Scientist: The site on this UspA family nucleotide-binding universal stress protein from Desulfofustis combines a strand's backbone, which needs hydrogen-bond partners, with greasy side chains that need cover from water. How does a minibinder satisfy both?

The target sequence is MKAIRKIVAGIDLSPFSSGILAYAGAISEGAGAEVIAVNVIDRNLVDSVETIFAREKRDFSSKRFLSDETYRRTQAMRELLEHSLPRHVPRSMKIRSGIPFTEVLRVVDEEEADLLVISAKGATNQKRHLLGGTCEKLFRHVPVSVLVLHS

The starting binder, our first reference, is MTAAEAYERLPRFARAIRRAHPEIPPGSLSAVLKEDGEAYPAVLTPDGELYRARADENPGDIRPTPLPRR

The predicted pose of the binder on its target:
Amino acid sequence: MKAIRKIVAGIDLSPFSSGILAYAGAISEGAGAEVIAVNVIDRNLVDSVETIFAREKRDFSSKRFLSDETYRRTQAMRELLEHSLPRHVPRSMKIRSGIPFTEVLRVVDEEEADLLVISAKGATNQKRHLLGGTCEKLFRHVPVSVLVLHS
Amino acid sequence: MTAAEAYERLPRFARAIRRAHPEIPPGSLSAVLKEDGEAYPAVLTPDGELYRARADENPGDIRPTPLPRR
Repeated sequence: MKAIRKIVAGIDLSPFSSGILAYAGAISEGAGAEVIAVNVIDRNLVDSVETIFAREKRDFSSKRFLSDETYRRTQAMRELLEHSLPRHVPRSMKIRSGIPFTEVLRVVDEEEADLLVISAKGATNQKRHLLGGTCEKLFRHVPVSVLVLHS
Repeated sequence: MTAAEAYERLPRFARAIRRAHPEIPPGSLSAVLKEDGEAYPAVLTPDGELYRARADENPGDIRPTPLPRR
């Protein structure tokens, strides 16, 4: 296993997120690495909200929606990192929008991460195994080591 | 092994590891590690140590591997 200097943690801001960060932090502390927490504003969420506004005959701005969501998620992530990571573990955050698999892969590549840490369960798949969805795609296609946590 | 196989085997592996290694604290998590194209069932401790499955090795013989330290 190569030396680990950067760990990307995929964080969906679900009840599982604090545990994922705590374990990523423990790995990072032992390795002397930093944690890059990534959250993706799913395009499906934006599309769903737009559909609701159209049904209610209300104007919708995806740019305004994304700006507001980014602000809210940044605050939530800041609080989460403060409470979940040991104080001496270097940390940063990235809030992206798009297709979760694509955006997480992009961050792993851009940051030259050595390890991706993700949860098998998240906000939308709490009752199923890893075999489908974003986690399977990341597991198959990410060019670095992947650790999938089951809580 | 494949990811699907690792996930299928994970519950049994995790139980066996915890039974064989009573020093593992209650906060440990079941996990799957992908490394070099292969999947491994694993148990991750709160201290960041990993008990990963190894081919043809009994759970009692597996020792925790800290991830590389600086």

Colleague: Its first strand pairs with the target's Val146, Val148 and His150, while its side chains cover the target's Tyr23, Ile27 and Phe139. All structures and binding outcomes here are computational estimates, and none has been measured.

Scientist: Does the binder substitution K34S affect binding?

Colleague: It seems to: predicted binding weakens. Lys34 hydrogen-bonds to the backbone of target Phe139, Arg140 and Val142. Serine keeps the strand pairing but loses those bonds, probably because it is too short to reach.

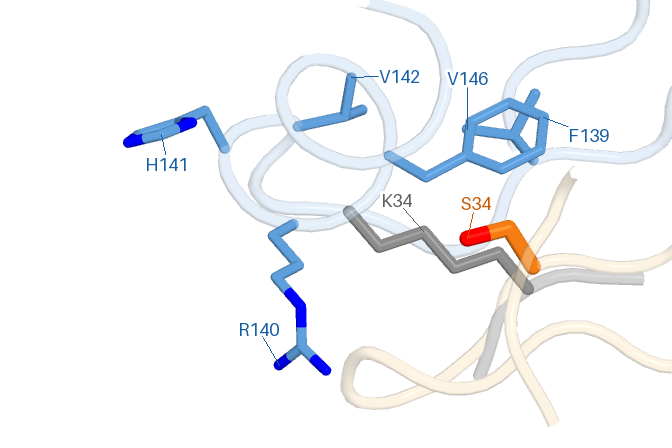
K34S beside target Phe139, Arg140 and Val142, with the old side chain gray, the new one orange and target residues blue. Here and below, any dashes link polar atoms that lie close in one sampled model; only those that persist from model to model count as bonds in the text.

Scientist: Is binding diminished in the A4Y mutant?

Colleague: No, it is predicted to stay about the same. Neither residue makes a lasting target contact from this spot on the first helix, so the reference stands.

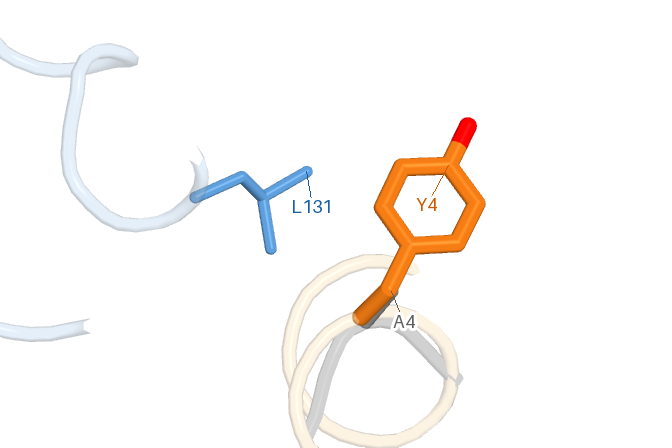
A4Y shown with target Leu131.

Scientist: A31W, E35Q and L44E together: good idea or bad?

Colleague: Bad; predicted binding drops sharply, and the mutant has no reliable docked arrangement. In the reference, binder Ala31 skims the target strand, Glu35 rests on target Met1, and Leu44 covers target Tyr23 and Ile27. A bulky ring could crowd the strand, or a charge could disrupt the greasy patch, but we cannot separate the effects.

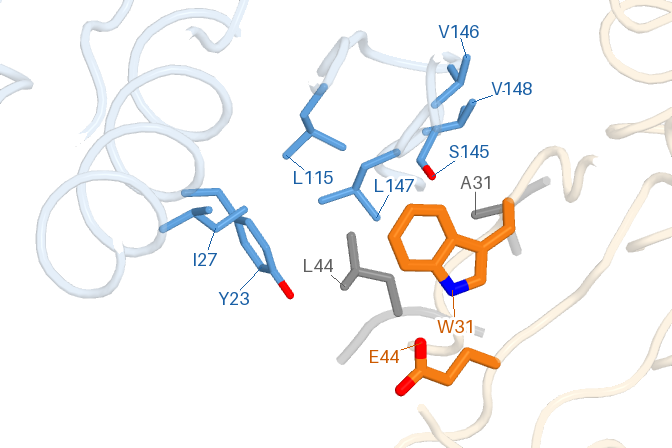
A31W and L44E with target Tyr23, Ile27 and Leu147.

Scientist: What would you expect L44F to do to binding strength?

Colleague: Probably weaken it greatly. On the binder's second strand, phenylalanine keeps contact with target Tyr23, adds a hydrogen bond to it and reaches Leu147, but leaves Ile27. Binder Lys34 also loses its bond to target Arg140. I infer that shape matters here as well as greasiness.

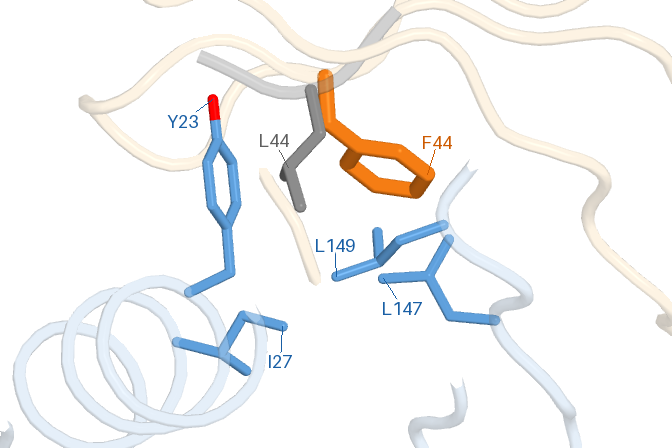
L44F with target Tyr23, Ile27 and Leu147.

Scientist: Tell me whether L29V affects binding.

Colleague: Predicted binding improves, and this becomes the reference. At the start of the binder's first strand, valine retains target Tyr23 and Ser151 but gives up Leu149. Losing a contact doesn't explain a gain, though valine's branched shape generally favors strands.

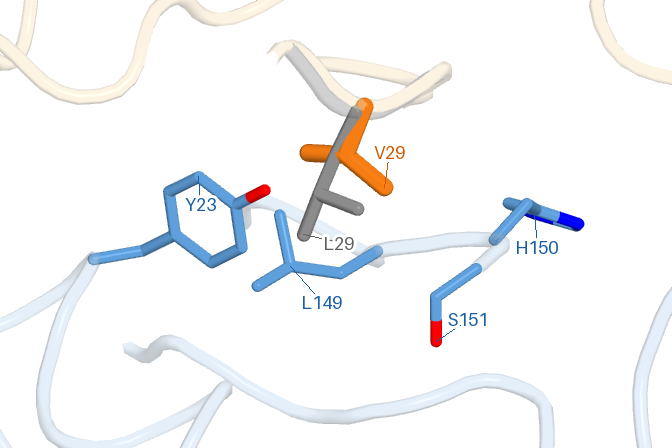
L29V with target Tyr23, Leu149 and Ser151.

Scientist: Does V32I diminish binding?

Colleague: No, modelled binding is essentially unchanged. Both residues lie against target Phe139 and pair with the backbone of Val148. Binder Tyr7 gains a hydrogen bond to target Leu130 without evident benefit, so valine stays.

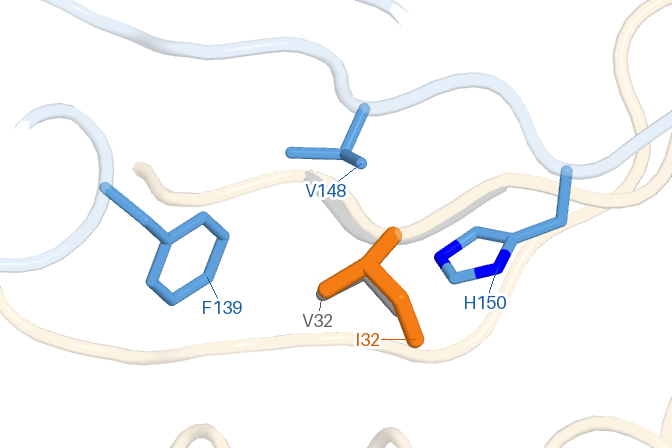
V32I with target Phe139 and Val148.

Scientist: Is P46L a good or bad idea for binding?

Colleague: Bad; computed binding drops. This loop proline only grazes target Tyr23 and Ala26, whereas leucine settles against Tyr23. The added contact doesn't account for the decline; perhaps the longer side chain fits awkwardly.

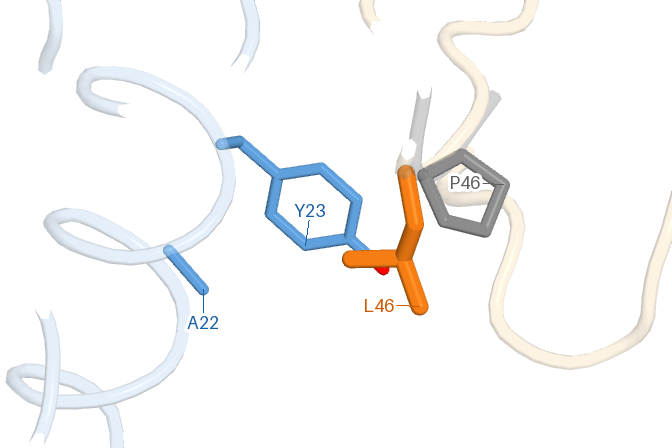
P46L with target Ala22 and Tyr23.

Scientist: What do you expect from combining V32I, A53L and L67F?

Colleague: Probably stronger binding, so all three enter the reference. Ile32 keeps valine's contacts, and position 53 stays clear of the target. In the binder's tail, Leu67 touches target Ile4 and Ile27; phenylalanine adds Met1 and Leu115, while neighboring Pro68 gains a backbone hydrogen bond with target Ile4. Fuller coverage of that hydrophobic patch is plausible, though this mutant alone cannot assign credit.

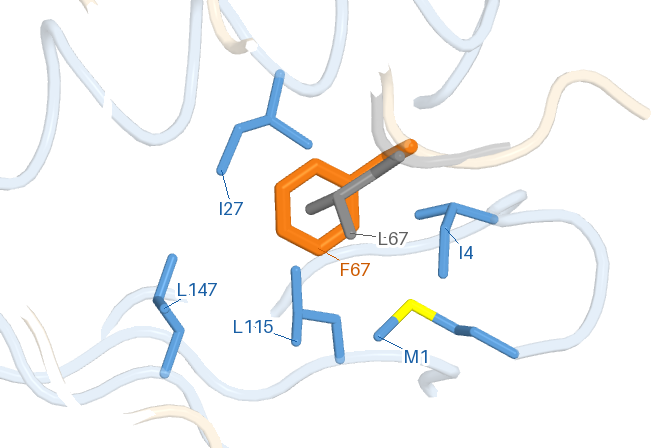
L67F with target Met1, Ile4, Ile27 and Leu115.

Scientist: Does S30P make a difference?

Colleague: It seems to: predicted binding improves, giving a new reference. Proline keeps serine's backbone hydrogen bond with target His150, for which its carbonyl can serve, and also nestles against that histidine. Its ring may stiffen this end of the strand. Elsewhere, binder Tyr7 leaves target Leu131, and binder Arg70 is no longer near the like-charged target Arg5.

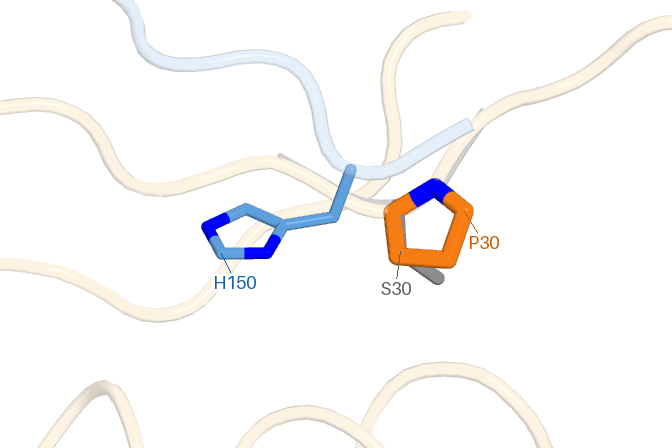
S30P with target His150.

Scientist: Is binding diminished by F67Y?

Colleague: Yes, severely, in the prediction. Tyrosine retains target Ile27 and Leu115 but loses Met1 and Ile4, and binder Leu33 and Glu35 also let go of Met1. The added hydroxyl is probably hard to accommodate among these nonpolar side chains.

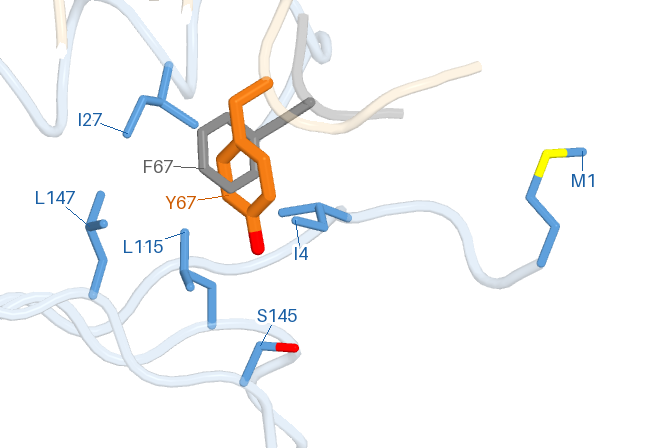
F67Y with target Met1, Ile4, Ile27 and Leu115.

Scientist: P30N, L44Q and L50F: good or bad for binding?

Colleague: Bad; expected affinity falls steeply. Asn30 keeps the backbone bond to target His150 but loses the packing, and Gln44 loses target Ile27. On the third strand, Phe50 gains contact with target Tyr23 and Leu147, which leucine hardly reaches. Binder Pro68 also detaches from the target's first residues. Lost nonpolar contact may outweigh the gain, but no single substitution can be blamed.

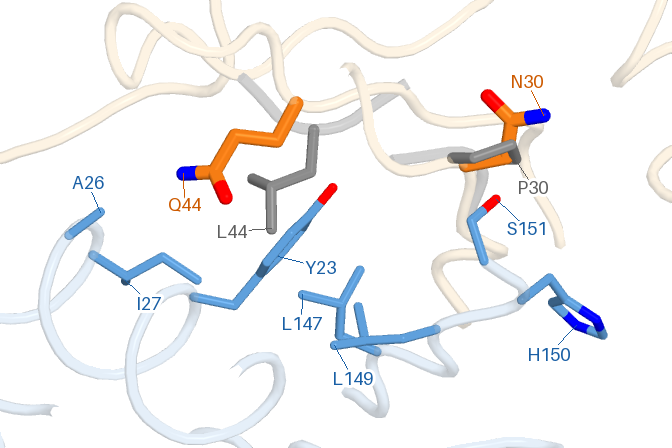
P30N and L44Q with target Tyr23, Ile27 and His150.

Scientist: What would S28T, E35S and R52F do together?

Colleague: Probably weaken binding. Position 28 only brushes target Tyr23 either way, and position 52 has no stable target contact. In the reference, Glu35 lies against target Met1 and hydrogen-bonds to its backbone; serine trades both for a bond to target Ser145. That may be a poor exchange, although the other substitutions could contribute.

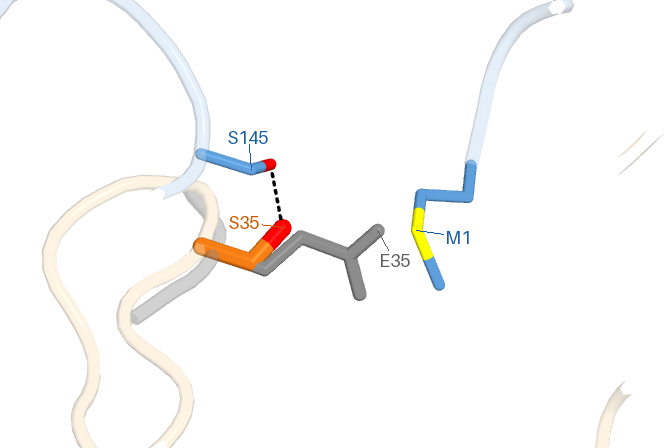
E35S with target Met1 and Ser145.

Scientist: Tell me whether reverting with I32V affects binding.

Colleague: It doesn't appear to in the model. The contacts with target Phe139 and Val148 persist, so isoleucine seems to contribute little to the earlier triple mutant's gain. It remains in the reference.

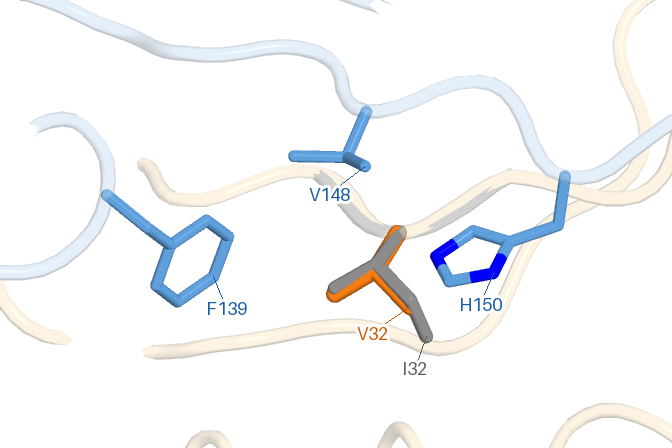
I32V with target Phe139 and Val148.

Scientist: Does the reversion F67L diminish binding?

Colleague: Yes, predicted binding is diminished. Leucine touches target Met1, Ile4 and Ile27 but misses Leu115, and binder Pro68 loses its bond to Ile4. This isolates position 67 and supports phenylalanine's part in that triple mutant's gain.

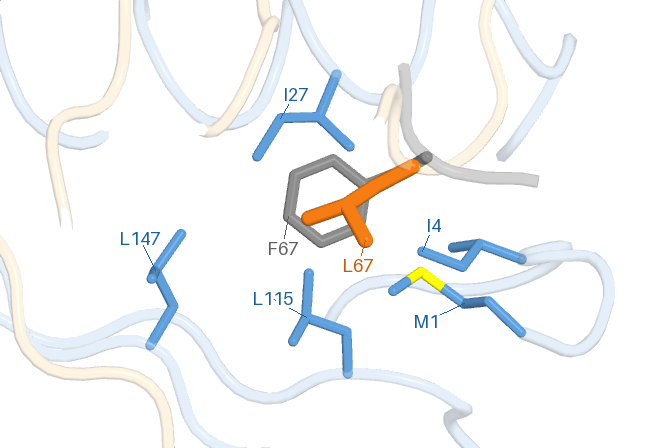
F67L with target Met1, Ile4, Ile27 and Leu115.

Scientist: And P46V, good idea or bad?

Colleague: Neither, really. Computed binding holds steady, and proline stays. Valine likewise just grazes target Tyr23 and Ala26. Leucine's penalty therefore seems more likely to reflect its size or shape than the loss of proline's rigidity.

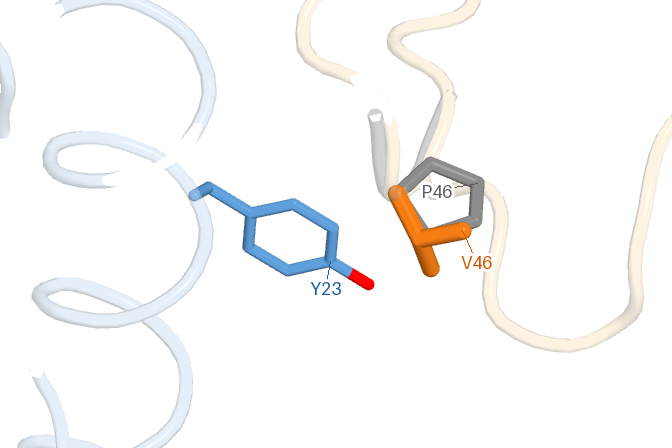
P46V with target Tyr23.

Scientist: What would you expect of F67Q?

Colleague: Probably much weaker binding. Glutamine abandons target Met1, Ile4, Ile27 and Leu115, touching only target Ala31, and binder Pro68 again loses its bond to Ile4. A polar amide presumably gains little from this greasy patch.

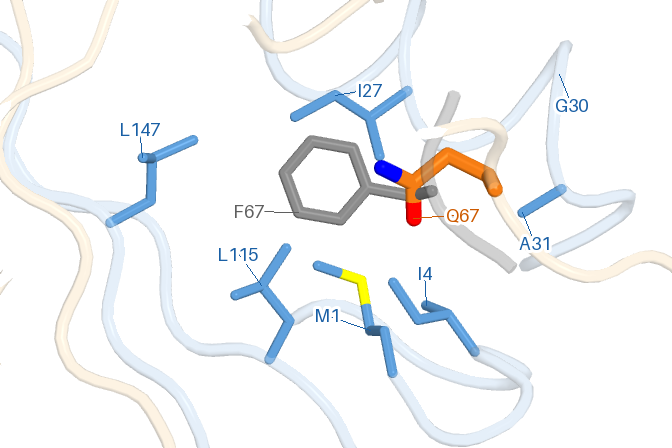
F67Q with target Met1, Ile4, Ile27, Ala31 and Leu115.

Scientist: Which design comes out best overall?

Colleague: The one carrying L29V, S30P, V32I, A53L and L67F. It is predicted to bind far better than the start, with a confidently modelled interface.

Its sequence is MTAAEAYERLPRFARAIRRAHPEIPPGSVPAILKEDGEAYPAVLTPDGELYRLRADENPGDIRPTPFPRR

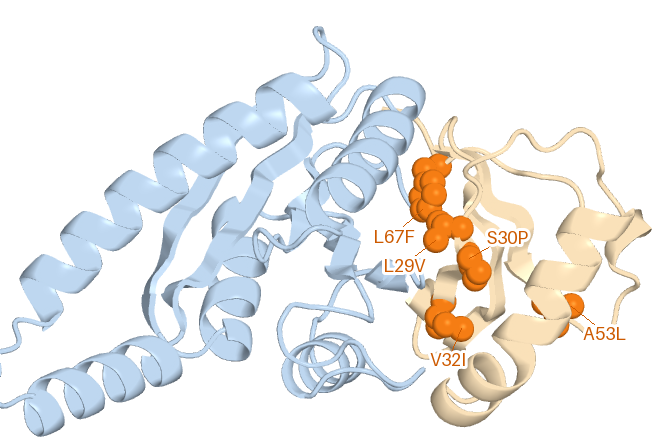
The whole final complex, with the target pale blue, the binder pale orange and side chains that differ from the start as orange spheres.

Scientist: So what does this target want from a binder?

Colleague: The predictions favor a strand whose positions 30, 32 and 34 pair with target His150, Val148 and Val146. Along it, they favor compact valine at 29, proline at 30, valine or isoleucine at 32 against target Phe139, and a long lysine at 34 reaching the backbone of target Phe139 and Arg140. Glu35 against target Met1 looks worth keeping, though it is never changed alone.

Beside the strand, they favor leucine at 44 over target Tyr23 and Ile27, and phenylalanine at 67 spanning target Met1, Ile4, Ile27 and Leu115. They argue against polar groups at 67, even tyrosine's hydroxyl, and against serine at 34, phenylalanine at 44 or leucine at 46. Polar residues at 44 are also suspect, though seen only in combinations. Added bulk appears to help where it fits the hydrophobic patch at 67, but extra contact elsewhere is no guarantee of better predicted binding.